# A three-helix minibinder against a DUF4279 protein

One leucine, next to last in the target's chain, lies on a tail-like loop surrounded by side chains from all three helices of the starting binder. The target is a DUF4279 domain-containing protein from Alphaproteobacteria, and the binder has 84 residues.

Target sequence: MAKRKLNEDDKGEPRRVDVQLLIRHPTMNPAEITAALGIEPLISLGVGQPRRGFNGKLLGGTYRFTAWRHSIRYELSAQWFADKITMLVDRLLPHEAFLLNLRATGGKAEISVTFFSDGHLGDNVPIETLAKMADLQLDFGIECFVVPQSDSLHRSVELD

Starting binder: SEAERERLQEKADYVVARFDRIEEKVERNDGSNAEEILFKMEELLAEMEILVEELEDGGYLDAAINVKALWDTVEQWKSDLEAR

Modelled complex:
Amino acid sequence: MAKRKLNEDDKGEPRRVDVQLLIRHPTMNPAEITAALGIEPLISLGVGQPRRGFNGKLLGGTYRFTAWRHSIRYELSAQWFADKITMLVDRLLPHEAFLLNLRATGGKAEISVTFFSDGHLGDNVPIETLAKMADLQLDFGIECFVVPQSDSLHRSVELD
Amino acid sequence: SEAERERLQEKADYVVARFDRIEEKVERNDGSNAEEILFKMEELLAEMEILVEELEDGGYLDAAINVKALWDTVEQWKSDLEAR
Repeated sequence: MAKRKLNEDDKGEPRRVDVQLLIRHPTMNPAEITAALGIEPLISLGVGQPRRGFNGKLLGGTYRFTAWRHSIRYELSAQWFADKITMLVDRLLPHEAFLLNLRATGGKAEISVTFFSDGHLGDNVPIETLAKMADLQLDFGIECFVVPQSDSLHRSVELD
Repeated sequence: SEAERERLQEKADYVVARFDRIEEKVERNDGSNAEEILFKMEELLAEMEILVEELEDGGYLDAAINVKALWDTVEQWKSDLEAR
């Protein structure tokens, strides 16, 4: 029976929000990104390096792009995710020259927000933050997964 | 701990959601943005690998097996798309 328990407070379970810095580059070594930004990535894949999977096993082929990702998870309860975007942008301001060169040499950098929506999420990113993002040549990504209302079964991975 | 279980459950939910999104792109068979789709596949594969390690370390072995099955599927889609 895939039914929610109706006795619980359905109003109160906040979902967390991920705010991410994603960088891709056709030629740059991901260690250079880490060194330049002083930020440790969750994902660091080097273009042209052999692909490796579980336990370091070779998969065949090489990575097509450098992929570098930093992710910060925030509790959504009373927090405004636009403030977290502003904080990340402000942290990146000292690295303007690196970020401009990254784009000039074929790379892309993006600040991304990821969350599940139950219809109660929204925020305003201030014009000053947007102007700073433009100066730093940062794309803005939004990944919202709409949680289906109800009794439909969906693919899931349950930790039980 | 319950806090760790909730954290890992949320990561698994994101992985499944991204898997479903890639599945939609693959099923469209439209051919545009193949490079972007391949990049997203590589990112998801890496994310799933990290999650599997965390699930196994936490003792959530059935969940790890399920994520590995999703990994296999994305790897096959990636290989198929590269062959086009």

All structures and binding effects here are computed, not measured, and may be mistaken.

That leucine is target L159. The rest of the site includes strands and loops that mix hydrophobic side chains with arginines. Changes are always in the binder, and each mutant is compared with the baseline, the best design so far.

## The target's tail and the charged rim

L8→I/E42→L/E75→W is predicted to impair binding severely. In the baseline, binder L8 rests on target L159, E42 only grazes the target, and E75 forms a salt bridge with target R51. Tryptophan cannot supply that charge, but the mutant has no reliable pose to show which change matters.

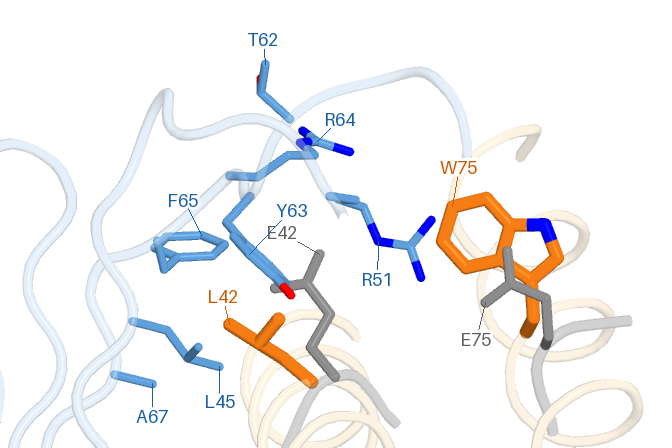
E42→L and E75→W near target R51, Y63 and R64, with old side chains gray, new ones orange and target residues blue. The close-ups each come from a single predicted structure, whose polar contacts are dashed; only those that persist from model to model count as bonds in the text.

R5→N/E10→S/E75→R also comes out far behind in the prediction, with no dependable pose. The binder gives up R5, which lies against target L159, and E10, which pairs with target R16 and R73. An arginine at 75 would also face target R51, plausibly turning attraction into repulsion.

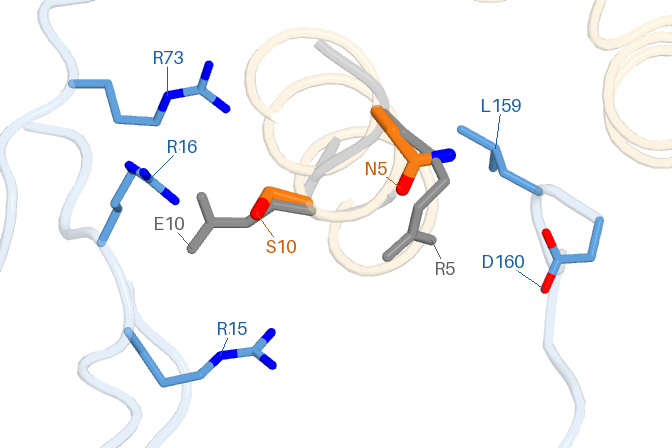
E10→S and R5→N, laid onto the earlier pose, with target R16, R73 and L159.

With R7→K/A12→I/R18→K, predicted affinity decreases. Originally, binder R7 lies beside target R73, A12 touches target V157, and R18 hydrogen-bonds to target T114 and pairs with E143. Lysine keeps the charge but has less reach and fewer hydrogen-bond donors. The mutant's placement is uncertain, so that explanation is tentative.

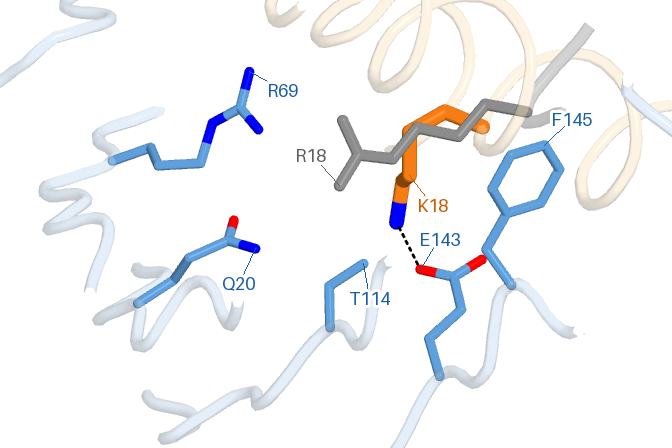
R18→K among target R69, T114 and E143.

## Helix 1 and the target's strands

Y14→K/F39→L/I50→V is predicted to be harmless, though no better. Binder Y14 lies across target D18, T114 and F116; lysine instead forms a salt bridge with D18 and touches F116 and F145. On helix 2, L39 keeps target R24 and F65 but loses A67, while V50 hardly reaches target L42. New polar contacts may offset the reduced packing. The baseline stays.

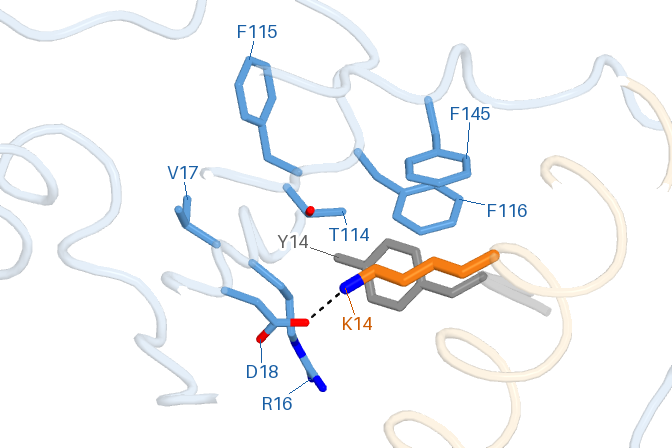
Y14→K with target D18, F116 and F145.

Y14→G/E35→R is computed to be highly unfavorable and yields no trustworthy pose. Glycine removes the side chain that covers target F116 and tends to destabilize helices. Arginine reverses the charge of binder E35, which sits against target F65 in an arginine-rich site. Either could contribute.

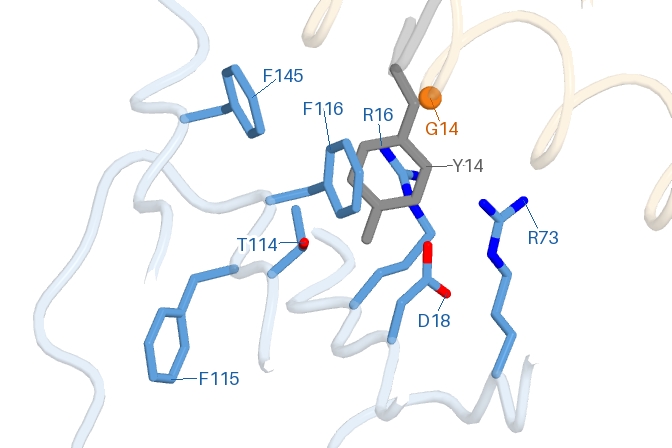
Y14→G near target D18, T114 and F116.

K11→G/R18→Q comes out behind in the prediction, again without a settled pose. Binder K11 only brushes target R73, so glycine may cost more in helix stability than in contact. Glutamine cannot reproduce the salt bridge from binder R18 to target E143.

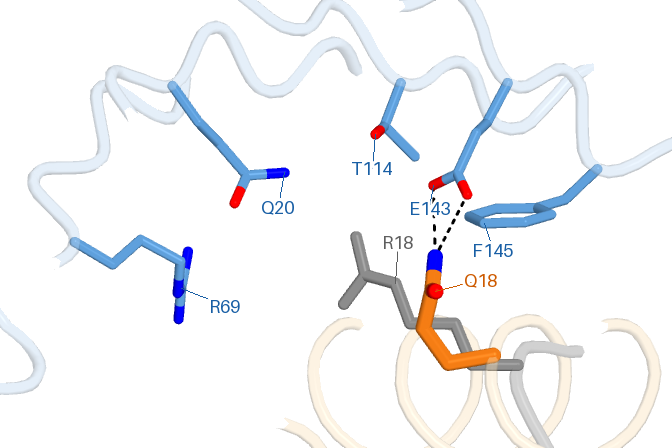
R18→Q near target R69, T114 and E143.

Predicted affinity increases with E10→S/D20→N. Binder position 10 loses its salt bridges to target R16 and R73, leaving serine just touching Y74. Position 20 trades its salt bridge to target R155 for a glancing contact. These contacts do not explain the gain, although exposed ion pairs often contribute little because they compete with water. Both changes enter the baseline.

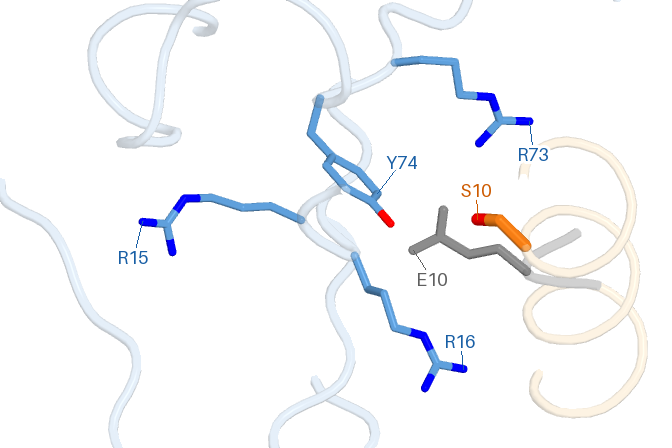
E10→S beside target R16, R73 and Y74.

## Close packing and charge along helices 1 and 2

A17→L/A46→Q is predicted to be very harmful. Binder L17 meets target F116 and F145, as alanine does, while Q46 reaches target I43 in addition to L45. Elsewhere, binder E42 loses its packing against target R51. The larger side chains may crowd a close fit, and glutamine brings a polar amide to a hydrophobic patch.

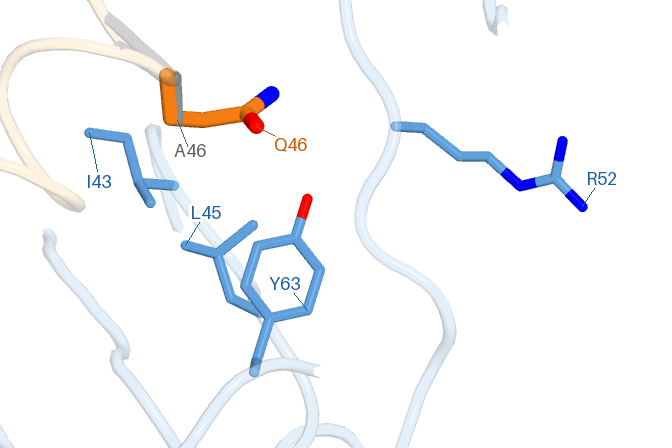
A46→Q against target I43 and L45.

For R5→Q/R7→V/E35→K, predicted affinity decreases sharply and the pose is unresolved. Binder R5 lies on target L159 in the baseline, R7 has no stable contact, and E35 touches target F65. As with arginine earlier, a positive charge at 35 accompanies a large predicted loss, but neither mutant isolates it.

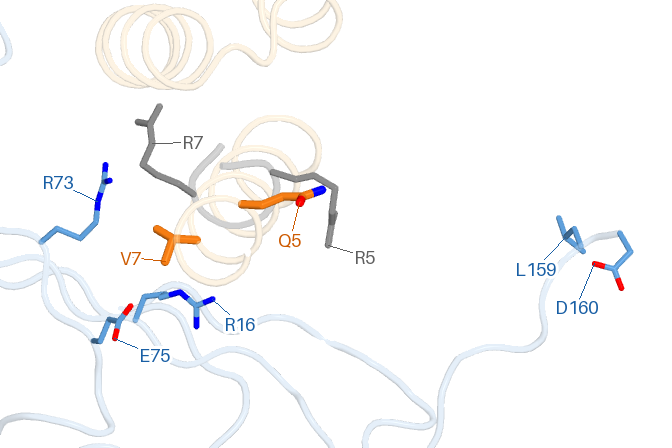
R5→Q and R7→V with target R73, L159 and D160.

A46→Q/N66→K is computed to be unfavorable. Binder K66 keeps the contact asparagine makes with target V157. Q46 again spans target I43 and L45, and binder E42 again loses its packing on target R51. The repetition suggests that glutamine disturbs this part of helix 2.

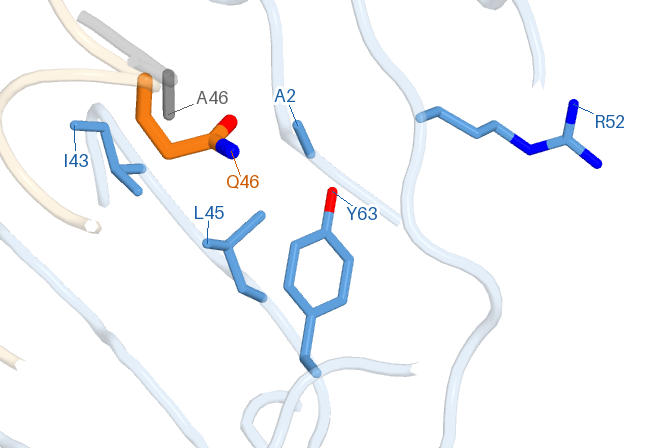
A46→Q near target I43, L45 and Y63.

A17→L/R18→M/E54→K comes out far behind in the prediction, with no reliable placement. Binder E54 has no lasting target contact to lose. Leucine adds bulk where A17 meets target F116 and F145, and methionine removes the charge that pairs R18 with target E143.

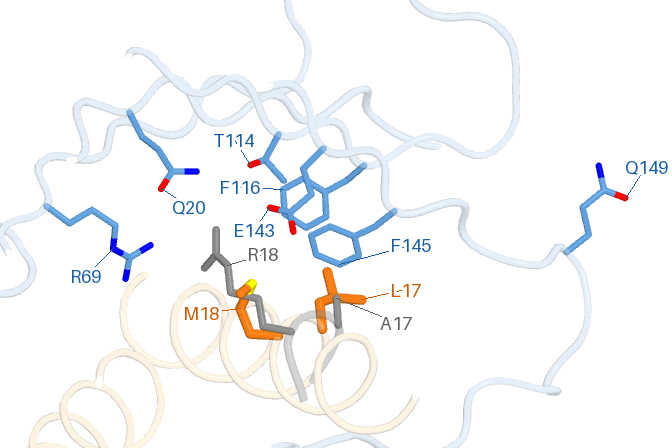
R18→M and A17→L near target F116, E143 and F145.

Q9→M/A17→Y/E42→L is predicted to impair binding greatly and leaves the pose uncertain. Binder Q9 hydrogen-bonds to the backbone of target V157 and L159, which methionine's side chain cannot mimic. Tyrosine needs far more room than A17, and leucine removes the salt bridge that E42 makes with target R51 in this baseline.

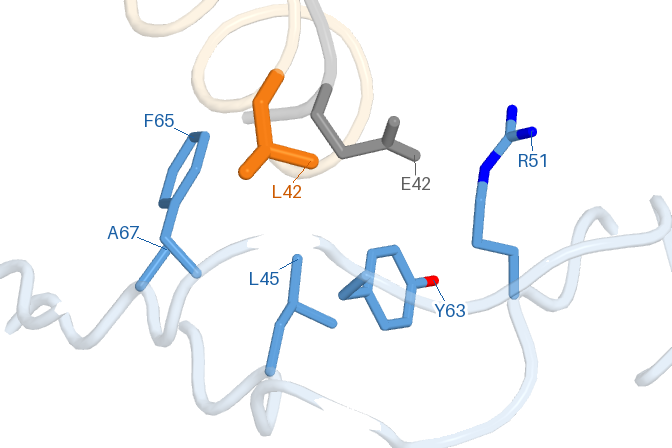
E42→L near target L45, R51 and Y63.

A17→L/E42→N is computed to be strongly unfavorable, with no convincing pose. Asparagine is shorter than binder E42 and uncharged, so it cannot keep the salt bridge to target R51. Leucine again replaces the alanine facing target F116 and F145, strengthening the suspicion that space there is tight.

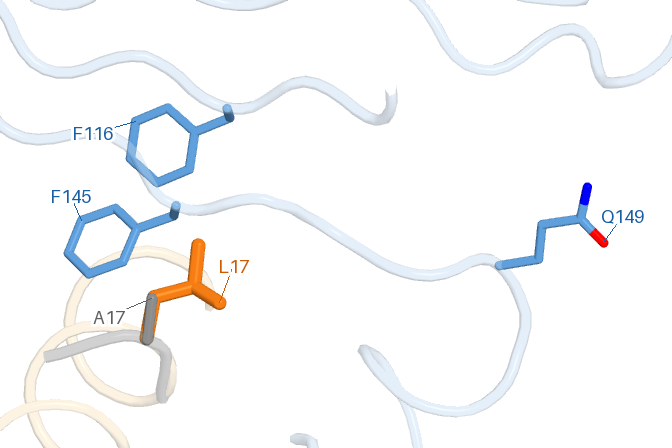
A17→L beside target F116 and F145.

Predicted affinity decreases steeply with E6→V/E42→K/E47→K, and no firm pose emerges. Binder E6 has no regular partner, but E42 and E47 pair with target R51 and R69, respectively. Lysines would put positive charge opposite both arginines, a likely source of repulsion.

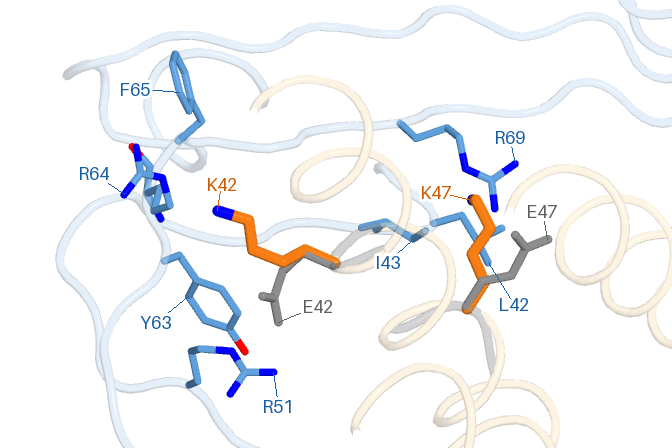
E47→K and E42→K, laid onto the earlier pose, with target R51 and R69.

Y14→D/A17→K/E47→D is predicted to be very harmful, and its placement is unreliable. Aspartate removes binder Y14's packing on target T114 and F116 and its hydrogen bond to the backbone of R16. Lysine puts length and charge where A17 meets the target's aromatic rings. D47 keeps its charge but may fall short of target R69.

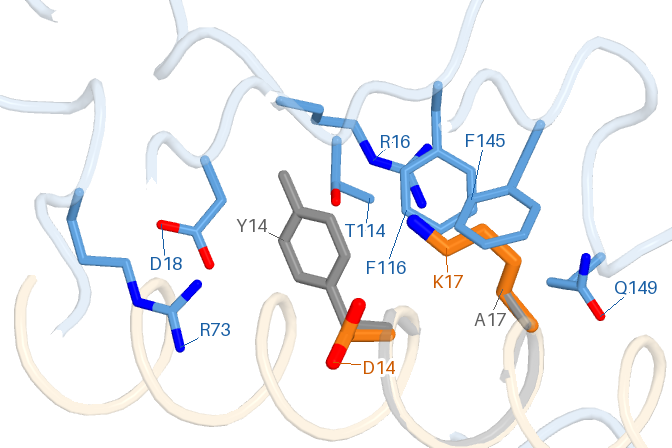
Y14→D and A17→K, laid onto the earlier pose, with target R16, F116 and F145.

Y14→D/E35→Q/E49→I is predicted to improve binding. Binder D14 gives up tyrosine's contacts for a salt bridge with target R73, despite the nearby negative charge of target D18. Q35 leaves target F65 and just grazes R24. I49 touches target G53 and F54, as glutamate does, but a hydrocarbon side chain probably suits that ring better.

All three changes enter the baseline. Since Y14→D is tolerated here, the previous mutant's predicted loss more likely involves A17→K or E47→D.

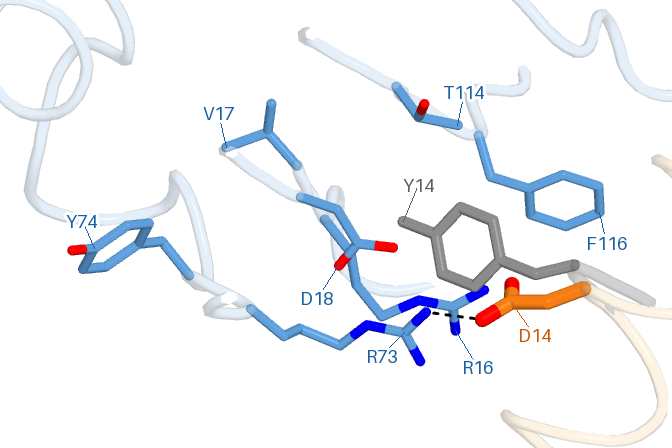
Y14→D among target R16, D18 and R73.

## Helix 2 and the hydrophobic patch

F19→M/E43→L/A69→D comes out far ahead in the prediction. Binder M19 keeps phenylalanine's contact with target R155, and position 69 has no steady contact before or after. Position 43 exchanges a salt bridge with target R69 for packing against target L22, I43 and R69. Nearby, binder L38 gains target F65 and binder F39 gains target I23.

Covering this hydrophobic patch with leucine is the likeliest explanation, although the change is not tested alone. All three changes join the baseline.

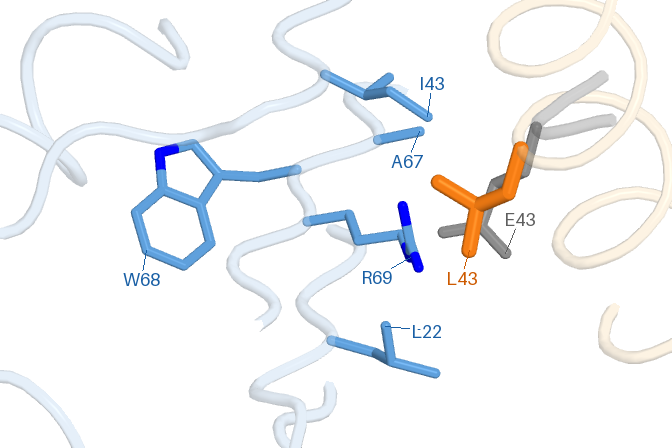
E43→L against target L22, I43 and R69.

With F39→Y/E42→Q/L70→W, predicted affinity decreases. Binder Y39 keeps phenylalanine's contacts and adds a hydrogen bond to the backbone of target I23. Q42 adds target L45, A67 and a backbone hydrogen bond to F65, while W70 extends from target R155 to S156 and V157.

However, binder L43 loses target L22, and binder A12 and V16 lose target V157 and S156, respectively. The new contacts may come at the expense of a better overall fit. The baseline stays.

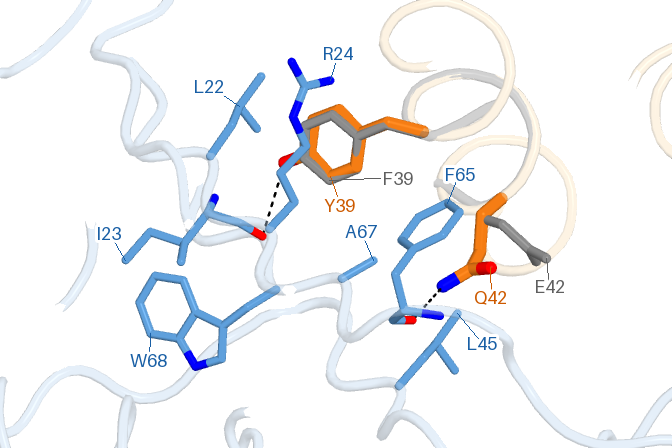
F39→Y and E42→Q with target I23, L45, F65 and A67.

## The whole interface

The best design carries E10→S/Y14→D/F19→M/D20→N/E35→Q/E43→L/E49→I/A69→D. It comes out far ahead of the start in the prediction, with a confidently modelled interface.

Best binder: SEAERERLQSKADDVVARMNRIEEKVERNDGSNAQEILFKMELLLAEMIILVEELEDGGYLDAAINVKDLWDTVEQWKSDLEAR

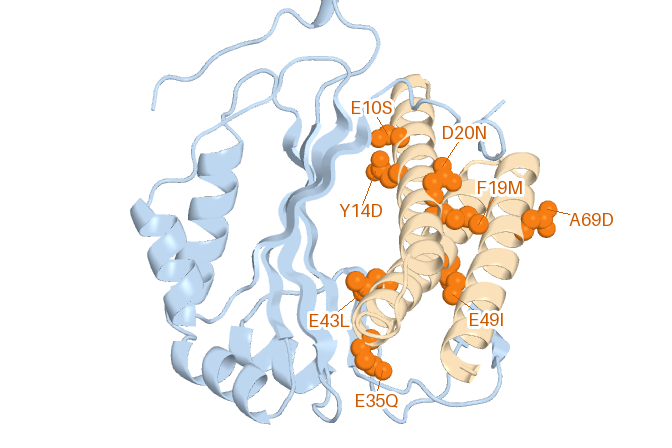
The final complex, with the target pale blue, the binder pale orange and changed side chains as orange spheres.

The predictions favor a hydrophobic face on helix 2: binder F39 against target L22, I23, F65 and A67, L43 against target L22 and I43, and I49 against target F54. Binder V52 and W71 also contact that ring. The target's tail lies against binder A12, L55, Y60, A63 and V67, with binder Q9 hydrogen-bonding to its backbone, though most of these positions are untested.

Small side chains appear to suit binder 17 and 46, where every mutant with a larger one falls behind in the prediction. Around the edges, the predictions favor keeping E42, the acids E47 and E75 opposite target R69 and R51, and binder R18, which now pairs with target D18. Neutral polar residues serve at binder 10 and 20, and D14 pairs with target R16 and R73.

The predictions argue against positive charge at binder 35, 42, 47 and 75, and against glycine in helix 1. Because every mutant combines changes, these preferences remain inferences. Together they favor a close hydrophobic fit with compatible charges around it, rather than simply more salt bridges or hydrogen bonds.